# A nanobody against hypoxanthine phosphoribosyltransferase

We begin with a 118-residue nanobody that has no reliably predicted way of sitting on its target, hypoxanthine phosphoribosyltransferase from Phycisphaerae. Nothing here is measured: every structure and every effect on binding is computed.

Here is the target: MPLCPYNEFMRQDIERILIDRETIARRITELGREIVDQLGTIEDDGLILVPIMTGSITFVADLMRELPIRMRIGLVTASSYPGTSTTSQGVDLQGMHLPESLDGRHILIIDDILDSGRTIQRVRSEIEARSPSSIQSCVLLRKKIPSAMETPCEYVGFDIDNEFVVGYGLDFDDYYRNLPDIGVLREEIIRSALADDAS

And here is our starting binder: EVQLVESGGGLVQPGGSLTLSCAASGFNVDDENMAWYRQAPGKKRELVAAIILGRPPFYMDSVKGRFTISRDNAKNSVYLQMNSLRAEDTAVYYCARLSRSSLSPESWGQGTLVTVSS

In silico complex, binder last:
Amino acid sequence: MPLCPYNEFMRQDIERILIDRETIARRITELGREIVDQLGTIEDDGLILVPIMTGSITFVADLMRELPIRMRIGLVTASSYPGTSTTSQGVDLQGMHLPESLDGRHILIIDDILDSGRTIQRVRSEIEARSPSSIQSCVLLRKKIPSAMETPCEYVGFDIDNEFVVGYGLDFDDYYRNLPDIGVLREEIIRSALADDAS
Amino acid sequence: EVQLVESGGGLVQPGGSLTLSCAASGFNVDDENMAWYRQAPGKKRELVAAIILGRPPFYMDSVKGRFTISRDNAKNSVYLQMNSLRAEDTAVYYCARLSRSSLSPESWGQGTLVTVSS
């Protein structure tokens, strides 16, 4: 039931619902069980979740409550730079809230969507420098494109076609994160943004 | 290092055709949102066409049906096929890589001049 008229306005910008909230919830429960089944060989207290903010905020909030394992959370913030990166792959990390040493720790990177693989690869590289006992990745969405399918990722919520998606933490220009479903953004919204930013 | 290099511009008569190329390095074009923009003398730079991942290509209304944007992943390049050219298509044409989050241009090429005149 709608409790806020603003959700109705944002829904007008959505061409269609790709994955509804009930389907997301069921899949997250399944993902939690898959992770716990594998981590059953890991000592208690050894797990650190590393959500890549801001897009993973909704996903990690729901997923972590399906993991009845003692854990810590270390946030990472990543962004893309327009044409300014000369030594990185266009991903800048704003900080990592992790210990200097991760010896004895098992890391689970959590991201909303795997498309180019650049963000996950950069975050894995930064974590590897701290000598963790293991690194795995969990994404809610993986695009069925070569770069995404070739990027190592141990846990995948849904494989999706190459669509421009928003909702459930996924954004367009920081908007739409609060939509409870994952939807496909309407063409006219994309076209308008392209026309307005040409300067 | 991210680089975009446009080529294929030149002088062409009205009604003619021209193909612009944008060779990319430092990233894969098949993983990115890519666009062509143009800037006529004394005017703002404007979108011409874009490839947005997960969507059919976008075209400004004045070029729709005459221009075609495409990519060749093996050559890591983006193309703009321009047919039925008009004098008002005269401009410097720029290739751009667009932000995934906002579709704002992140990287630009140096541009290639297209002149349409008799």

Numbering runs sequentially along each chain, not by an antibody scheme. Each candidate mutates the best binder so far, which we call the reference.

## 1. L103E and S107R

All told, the L103E and S107R variant is predicted to bind the target more weakly. Both mutations put charges into the binder's CDR3 loop. Neither design settles convincingly on the target, so contacts cannot explain the loss, and we keep the start.

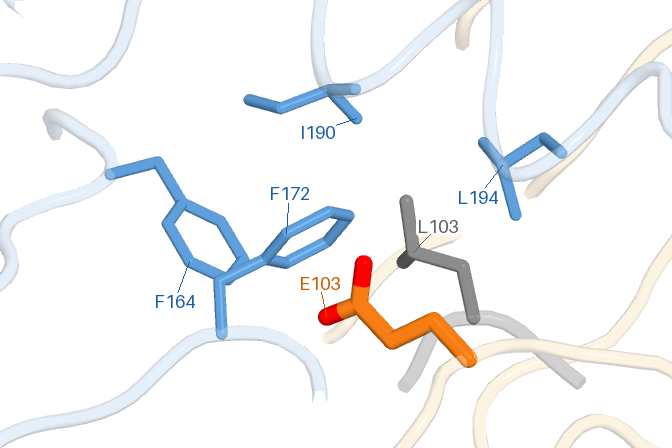
L103E, with the old side chain gray, the new one orange, and target Phe164, Phe172, Ile190 and Leu194 blue. The close-ups each come from a single predicted structure, whose polar contacts are dashed; the text counts only contacts that most of the models share.

## 2. L53S and F58Q

With L53S and F58Q in CDR2, the prediction is a binder likely tighter than the reference. A credible pose now appears: binder Ser53 hydrogen-bonds to target Asn162, while binder Gln58 hydrogen-bonds to Glu187 and rests against Leu194 on a target helix. We cannot divide the credit here, and both mutations go forward.

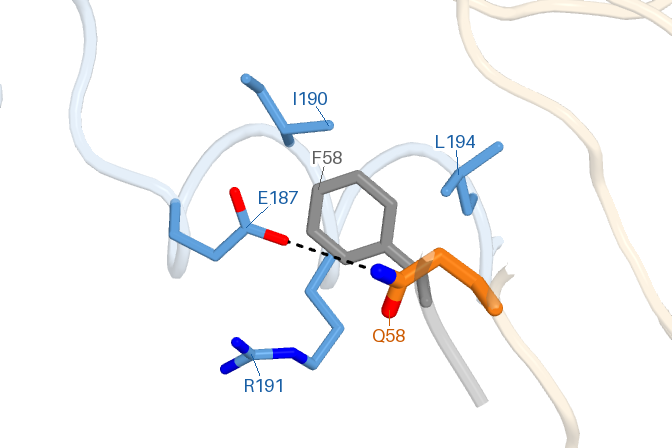
F58Q beside target Glu187, Ile190, Arg191 and Leu194.

## 3. L103I

The binder bearing L103I is predicted to underperform the reference. Its original CDR3 leucine lies on a hydrophobic target patch of Phe164, Phe172, Ile190, Ala193 and Leu194. With isoleucine, the whole pose becomes uncertain. Isoleucine is just as greasy but branches nearer the backbone, so shape probably matters. Leucine stays.

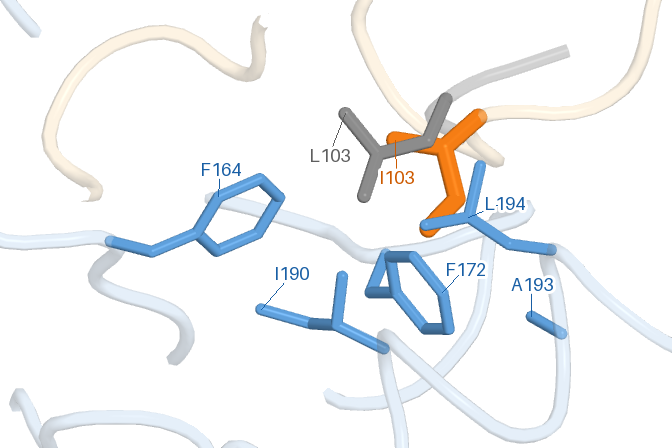
L103I among target Phe164, Phe172, Ile190, Ala193 and Leu194.

## 4. S102N

Overall, the S102N variant is predicted to bind no differently. The CDR3 serine leans on target Asp173; asparagine does too, and adds a hydrogen bond to it. That bond may simply replace one with water. We keep serine.

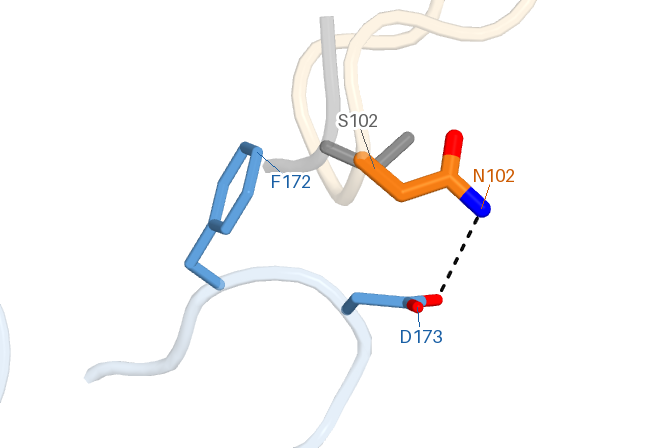
S102N beside target Phe172 and Asp173.

## 5. R100N

For R100N, we expect a binder roughly on par with the reference. The CDR3 arginine forms a salt bridge with target Asp115 but sits near the like charge of target Arg118. Asparagine hydrogen-bonds to Asp115 instead. Lost attraction and relieved repulsion may cancel, and arginine remains.

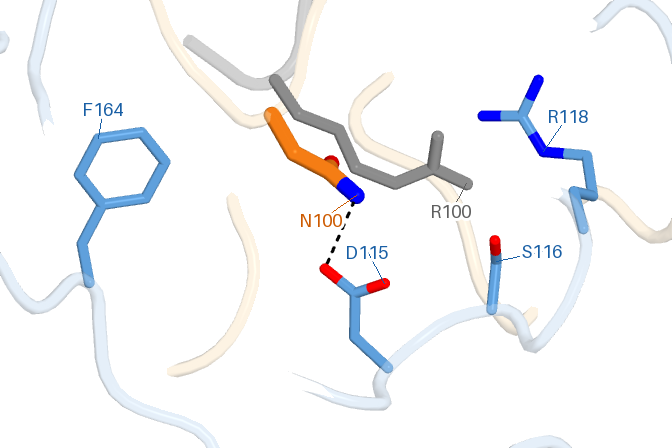
R100N near target Asp115, Ser116, Arg118 and Phe164.

## 6. D31A

The binder bearing D31A is predicted to outperform the reference by a wide margin. In CDR1, the aspartate touches target Ile145 and hydrogen-bonds to target Ser147, whereas alanine settles against target Ser116.

Now watch the neighbours. Binder Asn28 and Asp30 both gain hydrogen bonds to Ser147, and binder Arg100 is no longer close to target Arg118, though binder Tyr37 and Ser102 lose some packing. A small, neutral side chain plausibly lets the loop seat better. Ala31 goes forward.

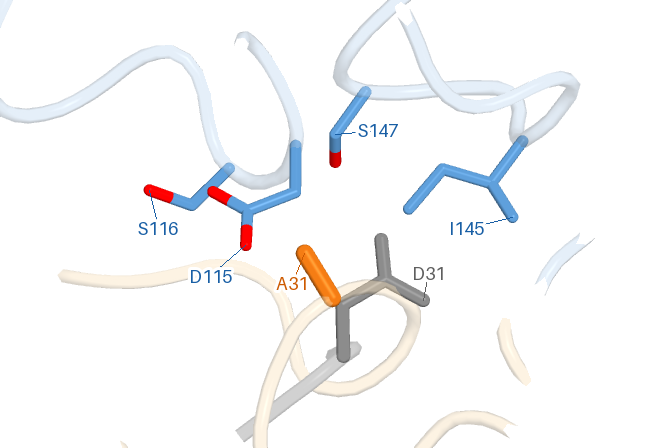
D31A with target Asp115, Ser116, Ile145 and Ser147.

## 7. Q58F

On balance, the Q58F variant is predicted to bind about as strongly. Restoring this CDR2 phenylalanine gives up the hydrogen bond to target Glu187 for broader packing along Glu187, Ile190, Arg191 and Leu194. The even trade hints that L53S drives the gain in candidate 2, although the background has changed. Glutamine stays.

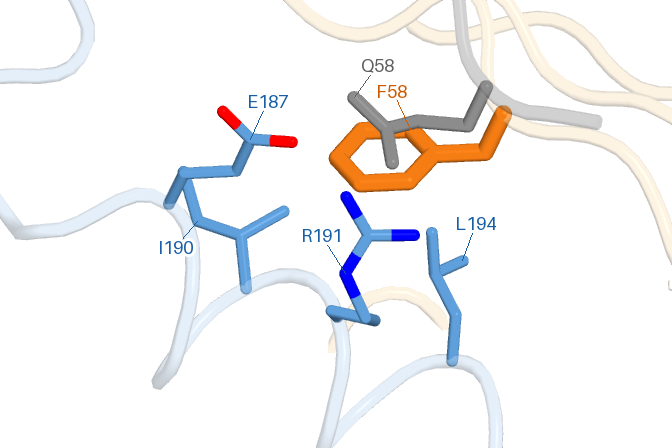
Q58F against target Glu187, Ile190, Arg191 and Leu194.

## 8. R55M

For R55M, the computed outcome is a binder likely level with the reference. Methionine drops the CDR2 arginine's salt bridge to target Glu15 but still lies against target Glu187 and Ile190. The charge therefore seems dispensable, but with no gain the reference stands.

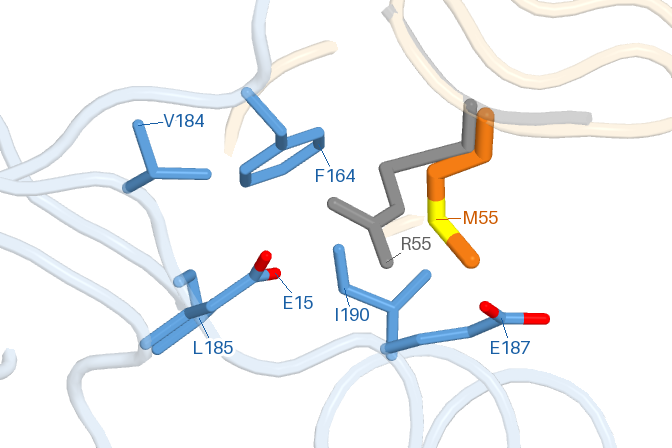
R55M near target Glu15, Phe164, Glu187 and Ile190.

## 9. S107N

The binder bearing S107N is predicted to perform like the reference. Neither side chain at this CDR3 position keeps a lasting contact with the target, which probably explains the indifference. We retain serine.

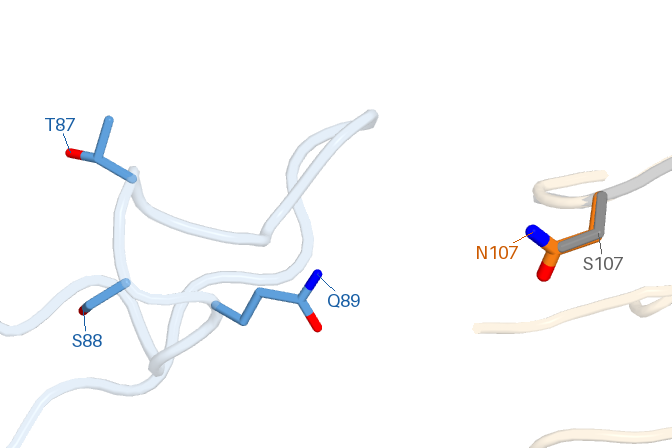
S107N with target Thr87, Ser88 and Gln89.

## 10. G54E

All told, the G54E variant is predicted to bind more strongly. The CDR2 glycine only grazes target Asn162 and Glu163. Glutamate rests on Asn162, and their backbones hydrogen-bond. Binder Ser53 also gains packing against both those residues, and binder Asp30 against target Ser147, while binder Arg55 loses contact with target Glu187.

No new salt bridge appears, so the benefit may come from steadying a flexible loop rather than from charge. We adopt Glu54.

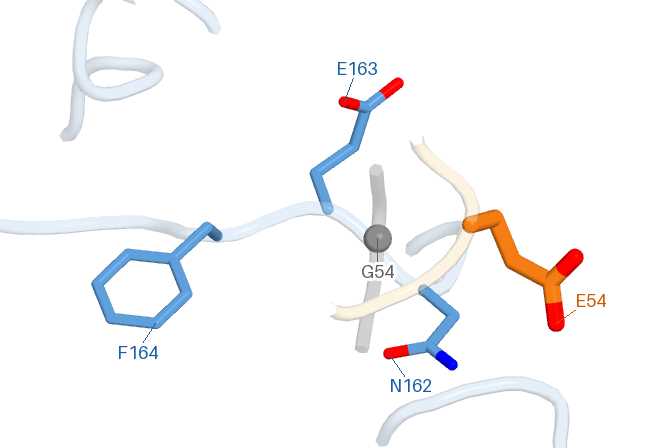
G54E beside target Asn162, Glu163 and Phe164.

## 11. L103I

For L103I in this newer background, the prediction is a binder likely looser than the reference. This time the pose holds, and isoleucine reaches the hydrophobic patch, except for target Ala193. Nearby, binder Arg100 loses its hold on target Phe164 and the Val165 backbone. CDR3 gains contacts with target Asp115, Asp171 and Asp173, but these apparently fail to compensate. Leucine stays again.

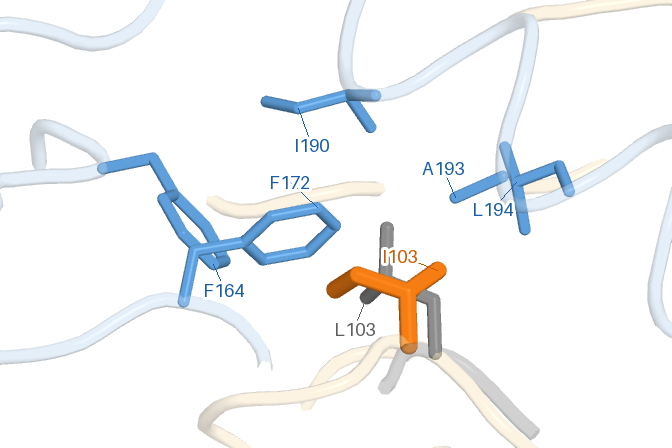
L103I with target Phe164, Phe172, Ile190, Ala193 and Leu194.

## 12. S53V and S104R

The binder bearing S53V and S104R is predicted to fall far below the reference. In CDR2, valine keeps serine's contact with target Asn162 but loses Glu163. In CDR3, where serine touches target Asp197, arginine adds salt bridges to it and to target Asp173.

Those look attractive, yet in CDR1, binder Asn28 loses its bond to target Ser147, and binder Asp30 its packing on target Pro146 and Ser147. That disturbance may be the cost, though we cannot pin it on either mutation. We take neither.

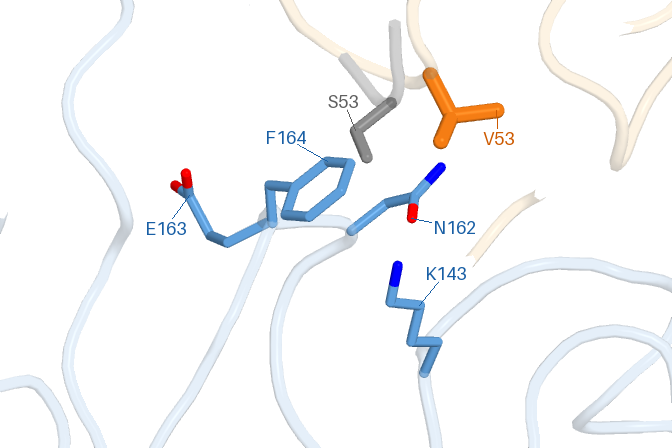
S53V near target Lys143, Asn162, Glu163 and Phe164.

## 13. S102N

Overall, the S102N variant is again predicted to bind no differently. The CDR3 serine now just brushes target Phe172 and Ala193. Asparagine rests against target Asp173, while binder Asp30 loses packing on target Ser147, perhaps an even exchange. The reference is unchanged.

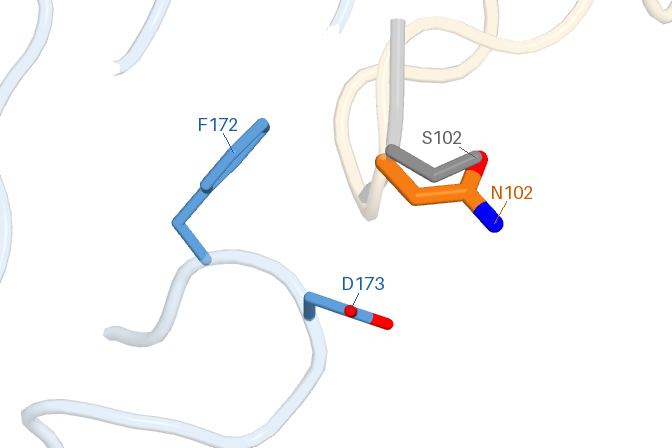
S102N next to target Phe172 and Asp173.

## 14. D30A

For D30A, we expect a binder far looser than the reference. The CDR1 aspartate lies along target Ile145, Pro146 and Ser147, hydrogen-bonding to that serine's backbone and side chain. Alanine cannot accept those bonds and hardly reaches the target, and binder Asn28 loses its bond to Ser147 too. This single mutation suggests that Asp30 anchors the loop, and we keep it.

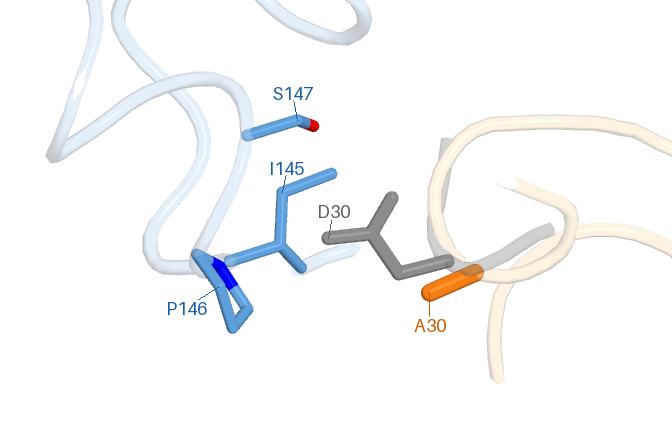
D30A facing target Ile145, Pro146 and Ser147.

## 15. D30Y and S53L

The binder bearing D30Y and S53L is predicted to underperform the reference. Tyrosine merely skims target Asn162, and CDR1's hydrogen bonds to target Ser147 vanish. In CDR2, leucine exchanges target Glu163 for Phe164, while binder Glu54 loses its backbone bond and binder Arg55 its salt bridge. Given candidate 14, losing the aspartate is a likely contributor, but leucine's share is unclear. Neither goes forward.

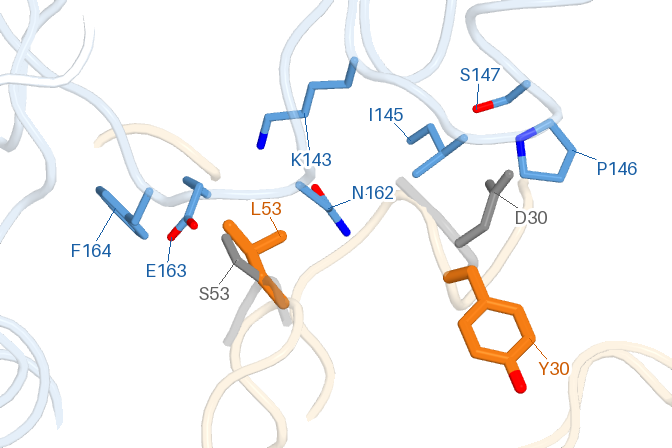
D30Y and S53L with target Ile145, Pro146, Ser147, Asn162, Glu163 and Phe164.

## 16. R55Y and Q58F

All told, the R55Y and Q58F variant is predicted to bind more strongly. In CDR2, tyrosine gives up arginine's salt bridge to target Glu15. It keeps the hydrogen bond to the target's Leu185 backbone and extends its packing from Ile190 to Phe164 and Glu187. Phenylalanine again trades glutamine's hydrogen bond for broad contact along the target helix.

Aromatic rings plausibly suit this partly hydrophobic surface, even though binder Leu103 loses contact with target Phe164. Q58F alone is neutral in an earlier background, which points toward tyrosine or the pairing, but no candidate isolates R55Y. We keep both.

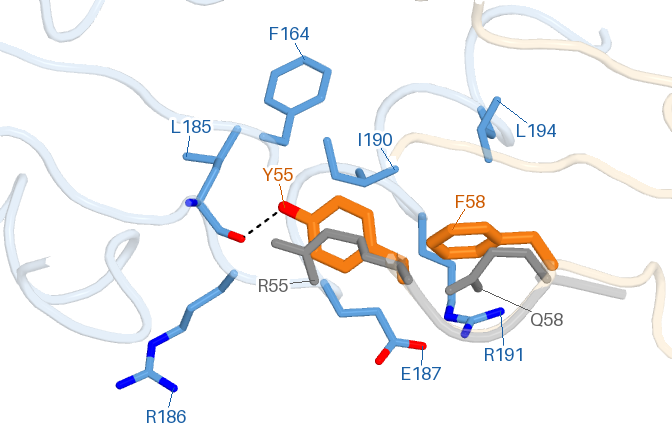
R55Y and Q58F against target Phe164, Leu185, Glu187, Ile190, Arg191 and Leu194.

## What this target wants

Candidate 16 is our best overall, predicted to bind far more strongly than the start. It carries D31A, L53S, G54E and R55Y, with position 58 back at its original phenylalanine.

Here is its sequence: EVQLVESGGGLVQPGGSLTLSCAASGFNVDAENMAWYRQAPGKKRELVAAIISEYPPFYMDSVKGRFTISRDNAKNSVYLQMNSLRAEDTAVYYCARLSRSSLSPESWGQGTLVTVSS

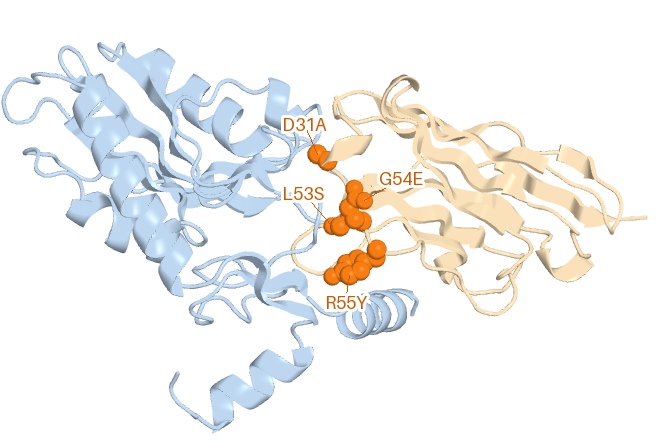
The whole final complex, with the target pale blue, the binder pale orange, and side chains that differ from the start as orange spheres.

The predictions favor covering the target's hydrophobic surface around Phe164, Phe172, Ile190 and Leu194. The binder does that with Leu103, Ile52 and the aromatic pair Tyr55 and Phe58. They also favor a polar anchor, with binder Asp30 and Asn28 bonded to target Ser147 and a small, neutral alanine at binder position 31. Against the target loop at Asn162, they favor glutamate over glycine at binder position 54 and, less certainly, a small serine at 53.

The predictions argue against replacing binder Asp30 or reshaping Leu103, even to isoleucine. Asparagine at binder positions 100, 102 or 107 offers no expected gain, and new salt bridges are no guarantee of one when the CDR1 anchor loosens.